The target, hydroxyacylglutathione hydrolase from Hexamita inflata: MPFEIRTFPTGQLQANCFLLIDKATNNAALVDPGDRSEKIQNMISIQDINVTHILITHAHFDHMFGCGFFKSLYPSAKLLVHQNDVPIWAGNVKFAQMFGIKAPKDYINQPEGTFKDGEVIQIGQSQVEVVLTPGHTPGSVCFIDKEGKIAVTGDTLFGQGIGRTDFPGGSAEQMRDSIVKLKKILGTDYVIYPGHGGSEKSGRAIKGAEMMI

The starting design, a 66-residue minibinder: MSLERLVKIMRAAMKAFFEILAEAENEEEKDKEIQEFLEIFDSVKKRIEGDGDDEDFPEFLRLLFR

Predicted structure:
């Protein structure tokens, strides 16, 4: 079953948080909760959504500082990131501090578990495939809904451009390989939902990314 | 100085800073370098806030992280 996707920019950096909703069951994944949000909480409550997973595209603070707030609300939701970003997660308090941003009081020091490249995560009657796309961070992933032809691309692929590769753990070479990988998987007909900014067709987004790599 | 120009300057400073951090031998050296960078960053923040537009610093941050 394809997901319904809802987009909520959060926090000072306006990173996109997503709900991936299986309409058959109202089970959902919450992706990249970058800050607390009563708006998202209220939406989930009003629509009787059951959050079964909190999924992280990459462990920079602006995509995960909301995890404590949402884990307290949905304690049974599995909080997952790729293992290659566990060091990024561990460094977030200092990284955010460099820019005058304080970790929230409910900050979670480590993820509850990890997913792997190629792993399929079942959410109700819908599923998302984890695709490892390092470059912005070592453990950056995309979440692919093949039936719905949507991809949550984090900070790997934007509607116009690619993520920076000059933060710690970044690699321009890995980013280049990841864009080639995404081109093969997505082709031209997906809609990508990036970590920042608006959605775009995969063909247009990838064409733009190829000009930058 | 425009926000775009400040972002460009700050990105170059960050790149140099991360190279210095990668060469640090221990956590004490890293903490010293982080504190020095924070002082530079805070100086830029105060300059932007001193211009009086409440949205300038949030926009600077968004541009800086993209």
């Amino acid at each position: 079953m394809p997901f319904e996707i809802r987009t909520f920019p959060t926090g000072q950096l306006q990173a996109n948080c997503f709900l991936l909703i299986d309409k058959a069951t109202n089970n959902a994944a919450l992706v990249d909760p970058g800050d607390r949000s009563e708006k998202i909480q209220n939406m989930i409550s009003i629509q009787d959504i059951n959050v079964t997973h909190i999924l992280i595209t990459h462990a920079h603070f602006d995509h995960m500082f909301g995890c404590g707030f949402f884990k307290s609300l949905y304690p049974s939701a599995k909080l997952l990131v790729h293992q290659n970003d566990v060091p990024i997660w561990a460094g977030n308090v200092k990284f955010a501090q460099m820019f005058g941003i304080k970790a929230p009081k409910d900050y979670i020091n480590q993820p509850e578990g990890t997913f792997k490249d190629g792993e399929v995560i079942q959410i109700g009657q819908s599923q998302v495939e984890v695709v490892l796309t390092p470059g912005h961070t070592p453990g950056s992933v995309c979440f692919i809904d093949k039936e719905g032809k949507i991809a949550v691309t984090g900070d790997t692929l934007f509607g116009q451009g690619i993520g920076r590769t000059d933060f710690p753990g970044g690699s321009a070479e890995q980013m280049r390989d990841s864009i080639v990988k995404l081109k093969k998987i997505l082709g031209t007909d997906y809609v990508i939902y990036p970590g920042h900014g608006g959605s775009e067709k995969s063909g247009r987004a990838i064409k733009g990314a190829e000009m930058m790599i | 100085m425009s926000l775009e120009r400040l972002v460009k300057i700050m990105r170059a400073a960050m790149k140099a800073f991360f190279e210095i951090l990668a060469e640090a031998e221990n956590e004490e050296e890293k903490d010293k370098e982080i504190q020095e960078f924070l002082e530079i960053f805070d100086s830029v923040k105060k300059r932007i806030e001193g211009d009086g537009d409440d949205e300038d610093f949030p926009e600077f941050l968004r541009l800086l992280f993209r």

The site centred on a hydrophobic patch, formed by Phe95, Met98 and Phe99 on a target helix and by Leu13, Phe167 and Pro168 in nearby loops. The target's Gln12, Gln14, Lys94 and Arg164 added polar and charged groups, and all three binder helices made contact. The structures and binding outcomes described here were computed predictions, not laboratory measurements.

The first variant combined Glu27→Val and Asp31→Glu in binder helix 2, where both original residues formed salt bridges with target Lys94. Predicted affinity fell below that of the starting design, which remained the working design. Neither new residue held a steady target contact. Valine has no charge, and the longer glutamate did not reproduce the pairing made by aspartate, so losing both bridges was the likely cost.

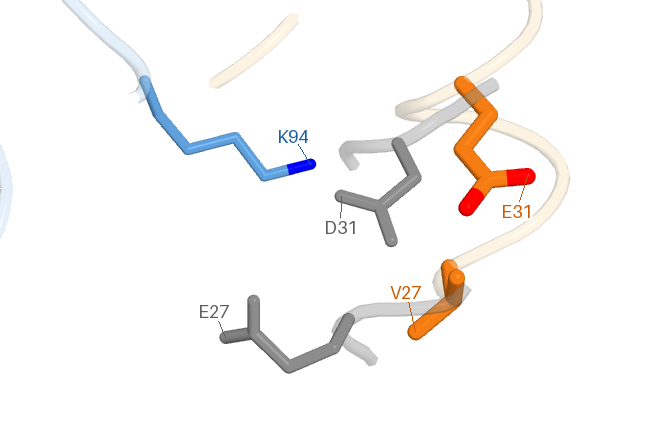
Glu27→Val and Asp31→Glu near target Lys94, with old side chains in gray, new ones in orange and the target residue in blue. In every panel, a dashed line is a polar contact in that particular model; the text counts only contacts that most of the models share.

Phe18→Ile in helix 1 came with Leu61→Gln in helix 3. Phe18 had rested against target Phe95, Met98, Phe167 and Pro168, and Leu61 against target Gln12 and Leu13. The variant was predicted to bind far more weakly and was dropped. It could not be placed reliably on the target. Shrinking one hydrophobic side chain and making another polar probably removed important packing, though the two effects could not be separated.

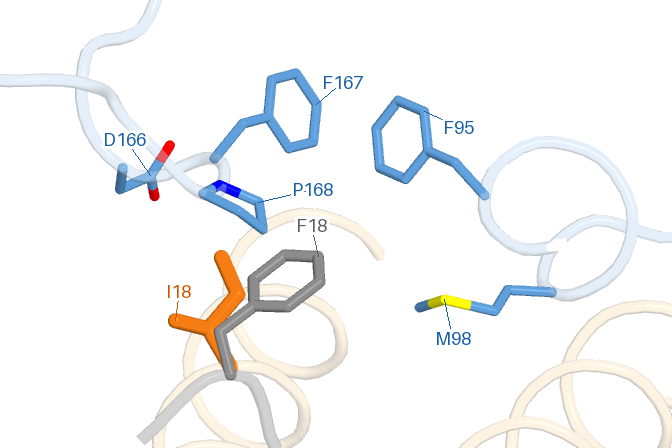
Phe18→Ile, laid onto the earlier design's pose, with target Phe95, Met98, Asp166, Phe167 and Pro168.

Phe65→Asp replaced a helix 3 ring that sat among the target's Leu13, Phe61, Phe95, Phe99 and Phe167. Predicted affinity was far lower, and the working design kept Phe65. No dependable bound arrangement emerged. Burying a carboxylate among nonpolar side chains strips away its water without offering a partner, which plausibly explained the loss.

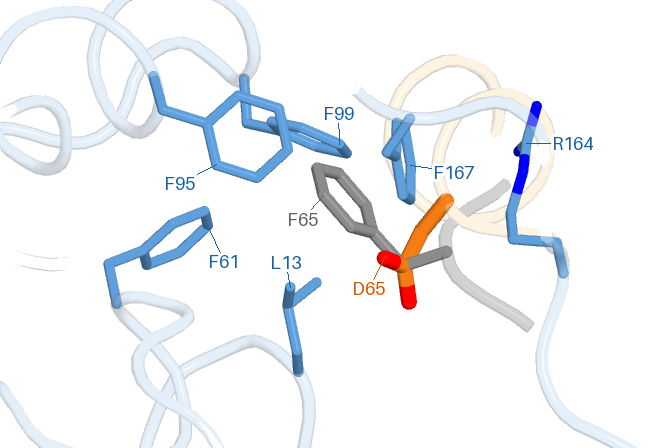
Phe65→Asp among target Leu13, Phe61, Phe95, Phe99, Arg164 and Phe167.

Phe65→Val changed the same ring, together with Arg66→Asp at the binder's tail, where arginine had only grazed target Arg164. This variant was expected to be a far weaker binder and was set aside. Its position on the target was uncertain. Valine may have been too short to fill the hollow around residue 65, but the charge reversal next door could also have contributed.

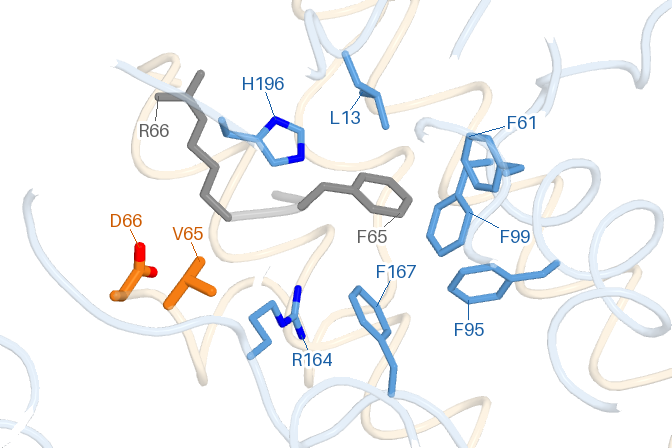
Phe65→Val and Arg66→Asp, laid onto the earlier design's pose, with target residues including Leu13, Phe95, Phe99, Arg164 and Phe167.

Arg62→Ser shortened a helix 3 residue that hydrogen-bonded to the backbone of target Gln12 and lay against Leu13 and Gln14. Predicted affinity was about the same, so Arg62 stayed. Serine only brushed target Leu13 and His196. Binder Arg66 gained contacts with target Phe158 and His196 and a backbone-to-backbone hydrogen bond with Arg164, while binder Leu64 left target Phe99. These gains and losses may have cancelled.

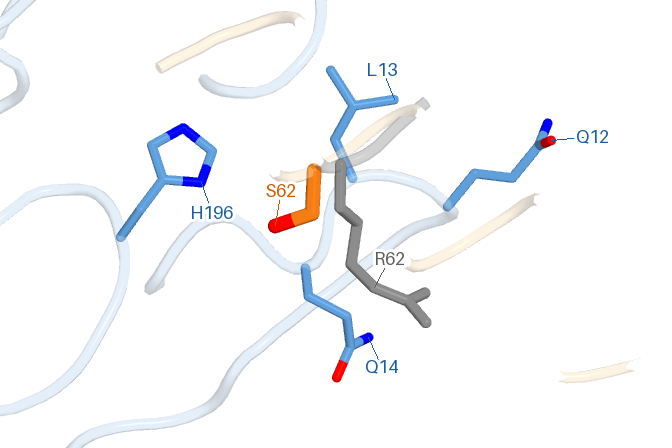
Arg62→Ser beside target Gln12, Leu13, Gln14 and His196.

Arg62→Asn put a small amide in place of the same arginine on the target's Gln12 to Gln14 stretch. The variant was predicted to bind about as tightly as the working design and was not adopted. Asparagine hydrogen-bonded to the backbone of target Leu13. Binder Arg66 again engaged target Phe158 and Arg164, and binder Leu64 again lost target Phe99. Position 62 apparently did not need a long, positive side chain.

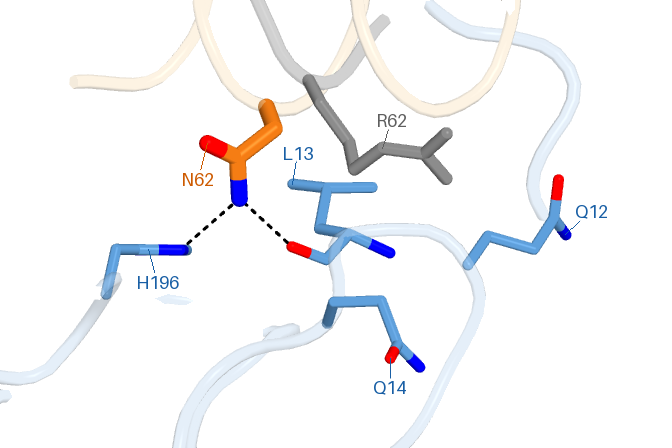
Arg62→Asn beside target Gln12, Leu13, Gln14 and His196.

Pro58→Asn altered a helix 3 position that had no lasting contact with the target. Predicted affinity rose, and this variant became the working design. Asn58 formed a hydrogen bond with target Gln12, which proline's side chain cannot do. That added bond was the likeliest source of the gain.

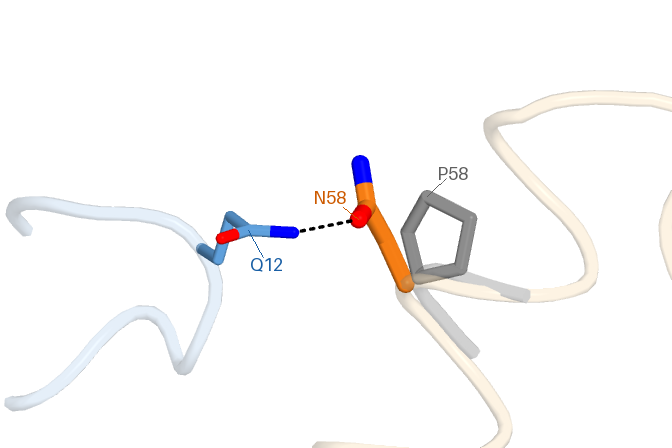
Pro58→Asn next to target Gln12.

Asp31→Glu was next paired with Leu61→Ala. Asp31 had bridged to target Lys94, and Leu61 had leaned on target Gln12 and Leu13. The pair was predicted to bind more weakly and was discarded. Glu31 kept the salt bridge this time, whereas Ala61 scarcely reached Leu13. Lost packing at binder position 61 therefore seemed the more probable cause, although neither mutation was tested alone.

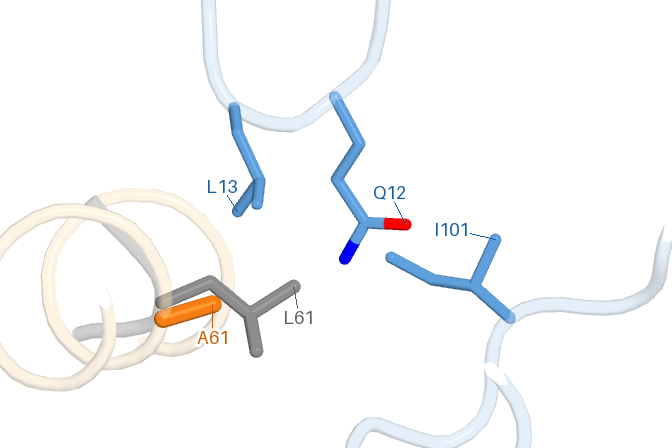
Leu61→Ala with target Gln12, Leu13 and Ile101.

Leu61→Phe exchanged that leucine, beside target Gln12 and Leu13, for an aromatic ring. Predicted affinity was far higher, and the mutation joined Asn58 in the working design. The ring kept both contacts and extended to target Phe99 and Ile101. Elsewhere, binder Met14 met target Arg164, binder Ile34 met target Gln97, and binder Leu38 met target Phe99. The larger side chain probably filled space that leucine had left open and helped the other helices settle against the site.

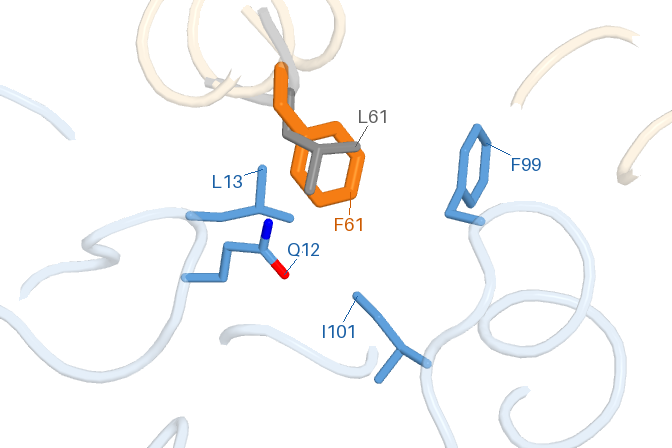
Leu61→Phe with target Gln12, Leu13, Phe99 and Ile101.

Leu38→Asn changed a helix 2 residue that lay against target Met98 and Phe99. Predicted affinity hardly moved, and Leu38 was retained. Asparagine still touched Met98 and hydrogen-bonded to the backbone of target Gln97 and Met98. Those bonds may have made up for the lost contact with Phe99.

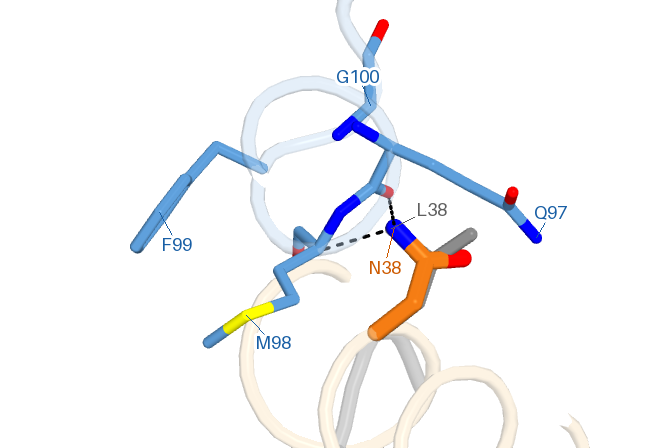
Leu38→Asn alongside target Gln97, Met98, Phe99 and Gly100.

Phe17→Tyr and Glu19→Pro were made together in helix 1. Phe17 had touched target Met98, while Glu19 had no regular partner on the target. The variant was expected to be a comparable binder and was not carried forward. Neither new residue made a steady contact. Binder Leu21 and Leu64 picked up target Met98 and Phe99, respectively, while binder Met14 lost target Arg164 and binder Leu38 lost target Phe99. Proline often disrupts helices, but here the packing seemed to redistribute at little net cost.

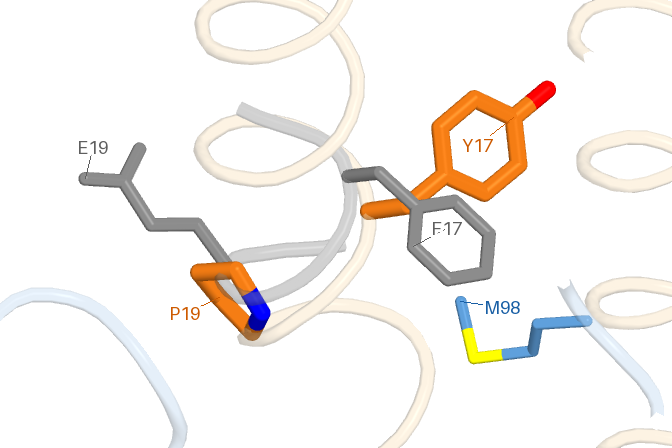
Phe17→Tyr and Glu19→Pro with target Met98.

Lys30→Glu reversed the charge of a helix 2 residue that had not consistently touched the target. Predicted affinity was essentially unchanged, and the working design kept Lys30. Glu30 did form a salt bridge with target Lys94. Since binder Glu27 and Asp31 already paired with that lysine, a third acid may have had little to add.

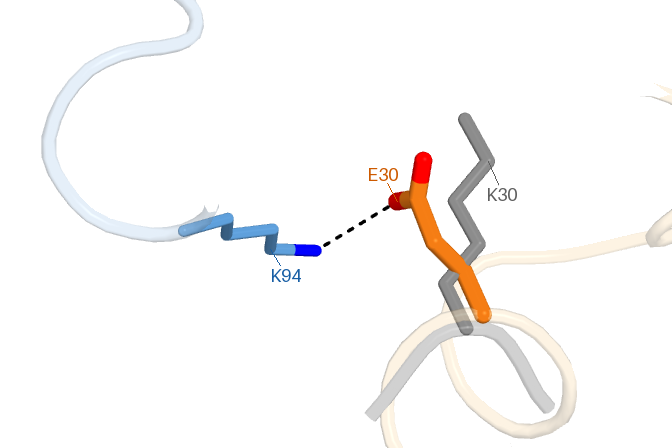
Lys30→Glu near target Lys94.

Phe37→His swapped a helix 2 ring resting on target Met98 and Phe99 for a smaller, polar one. Predicted affinity fell sharply, and the mutation was rejected. Histidine touched Met98 and hydrogen-bonded to its backbone but no longer reached Phe99. Binder Leu38 lost both of those residues, binder Met14 lost target Arg164, and binder Phe65 gained a contact with target Asp62. One hydrogen bond apparently could not repay this wider loosening of the packing.

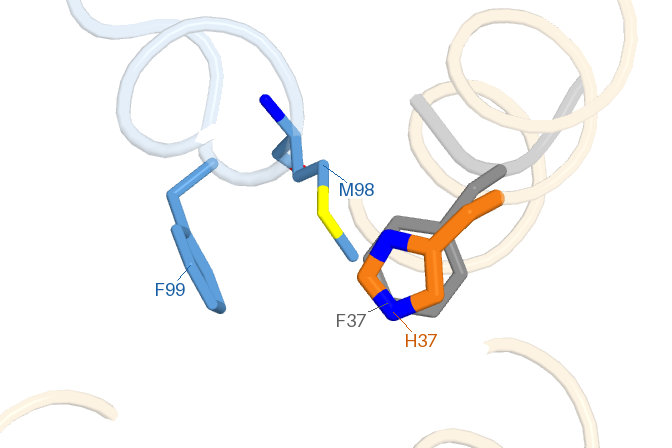
Phe37→His against target Met98 and Phe99.

Glu27→Asp was combined with Phe65→Met. Glu27 had formed a salt bridge with target Lys94, and Phe65 had sat among target Leu13, Phe61, Phe95, Phe99 and Phe167. The variant was predicted to bind more tightly, and both mutations entered the working design. Asp27 made only glancing contact with Lys94, and Met65 kept all the ring's partners except target Phe61. The contacts did not explain the gain, and neither mutation could be credited alone. Methionine, being long, flexible and nonpolar, plausibly fitted the hollow in a way that aspartate and valine could not.

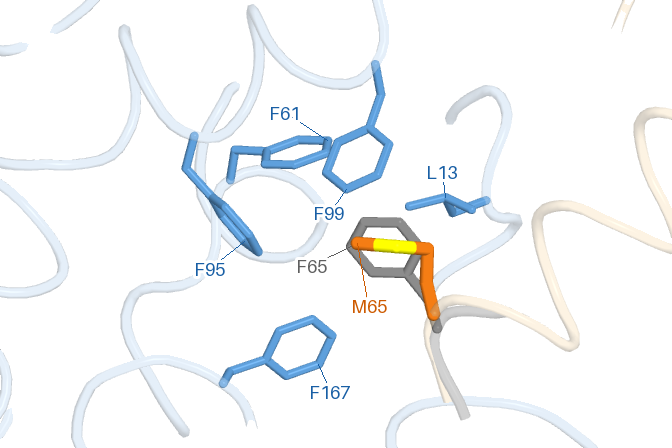
Phe65→Met among target Leu13, Phe61, Phe95, Phe99 and Phe167.

Leu38→Asn was repeated on this new working design, where the leucine still contacted target Met98 and Phe99. Predicted affinity stayed level, and the mutation was left out. As before, asparagine lay against Met98 and bonded to the backbone of target Gln97 and Met98, suggesting an even trade between polar bonds and hydrophobic packing.

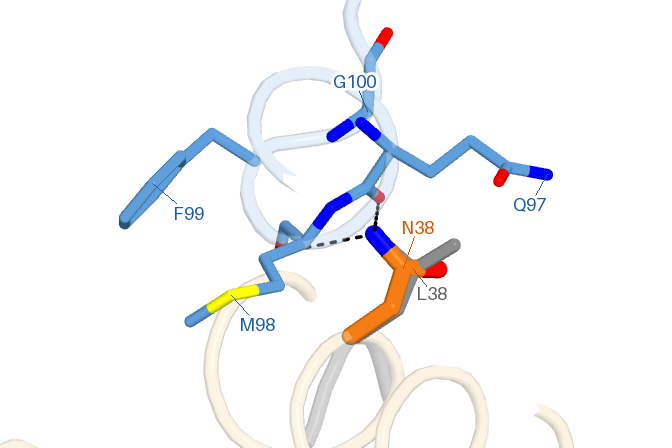
Leu38→Asn with target Gln97, Met98, Phe99 and Gly100.

Phe37→His was also repeated, again replacing a ring that covered target Met98 and Phe99. The variant was expected to be a weaker binder, though by a smaller margin than before, and Phe37 stayed. Histidine bonded to the Met98 backbone and this time kept contact with both residues, which may have softened the loss. Both results suggested that this surface preferred a nonpolar ring.

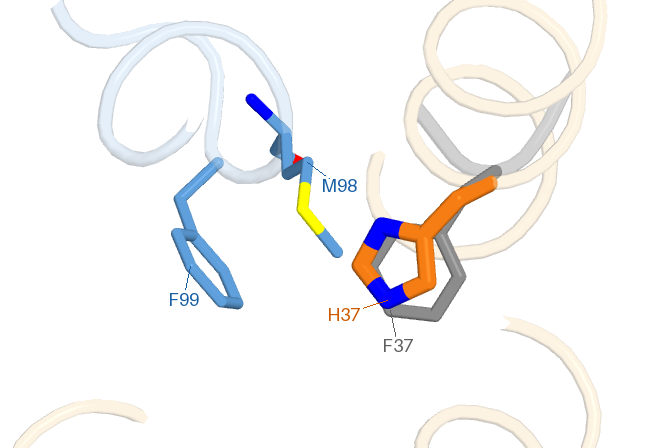
Phe37→His with target Met98 and Phe99.

Phe17→Tyr, now on its own, added a hydroxyl to the helix 1 ring that touched target Met98. There was little change in predicted affinity, and the working design stood. Tyrosine only skimmed Met98, while binder Leu21 again came into contact with it, perhaps compensating.

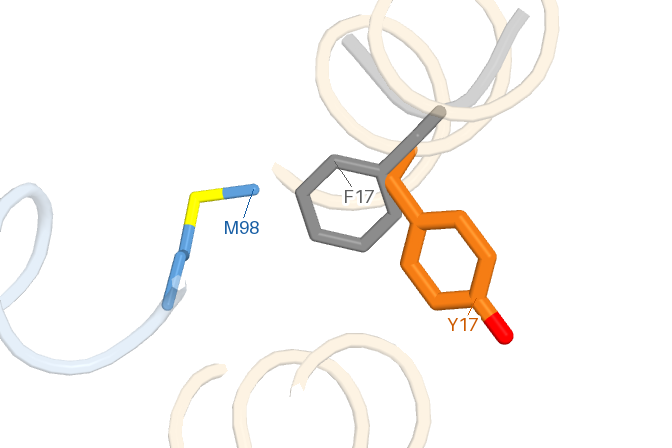
Phe17→Tyr beside target Met98.

The best design overall carried Glu27→Asp, Pro58→Asn, Leu61→Phe and Phe65→Met. It was predicted to bind far more tightly than the starting design, and its interface was modelled with confidence.

Its sequence: MSLERLVKIMRAAMKAFFEILAEAENDEEKDKEIQEFLEIFDSVKKRIEGDGDDEDFNEFFRLLMR

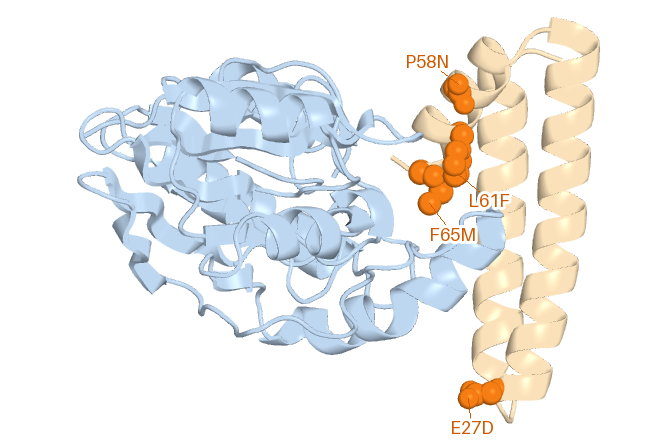
The whole final complex, with the target in pale blue, the binder in pale orange and the side chains that differ from the start as orange spheres.

The predictions favored large nonpolar side chains over the target's Leu13, Phe95, Met98, Phe99 and Phe167, supplied chiefly by binder positions 18, 37, 61 and 65. Phenylalanine at 61, reaching target Phe99 and Ile101, gave the clearest gain. Position 37 preferred phenylalanine to histidine, and position 65 accommodated phenylalanine or methionine. The case for phenylalanine at 18 rested on its broad contacts and one double mutation.

Around this core, the predictions favored asparagine at binder position 58, bonded to target Gln12, and keeping a salt bridge to target Lys94, as binder Asp31 did. An extra acid there brought no clear benefit, and binder positions 17, 38 and 62 tolerated the more polar residues tried. The changes to avoid, by these predictions, were aspartate at 65 and histidine at 37 and, on the less direct evidence of paired mutations, small or polar residues at 61, shorter branched residues at 18 or 65, and the loss of both bridges to target Lys94.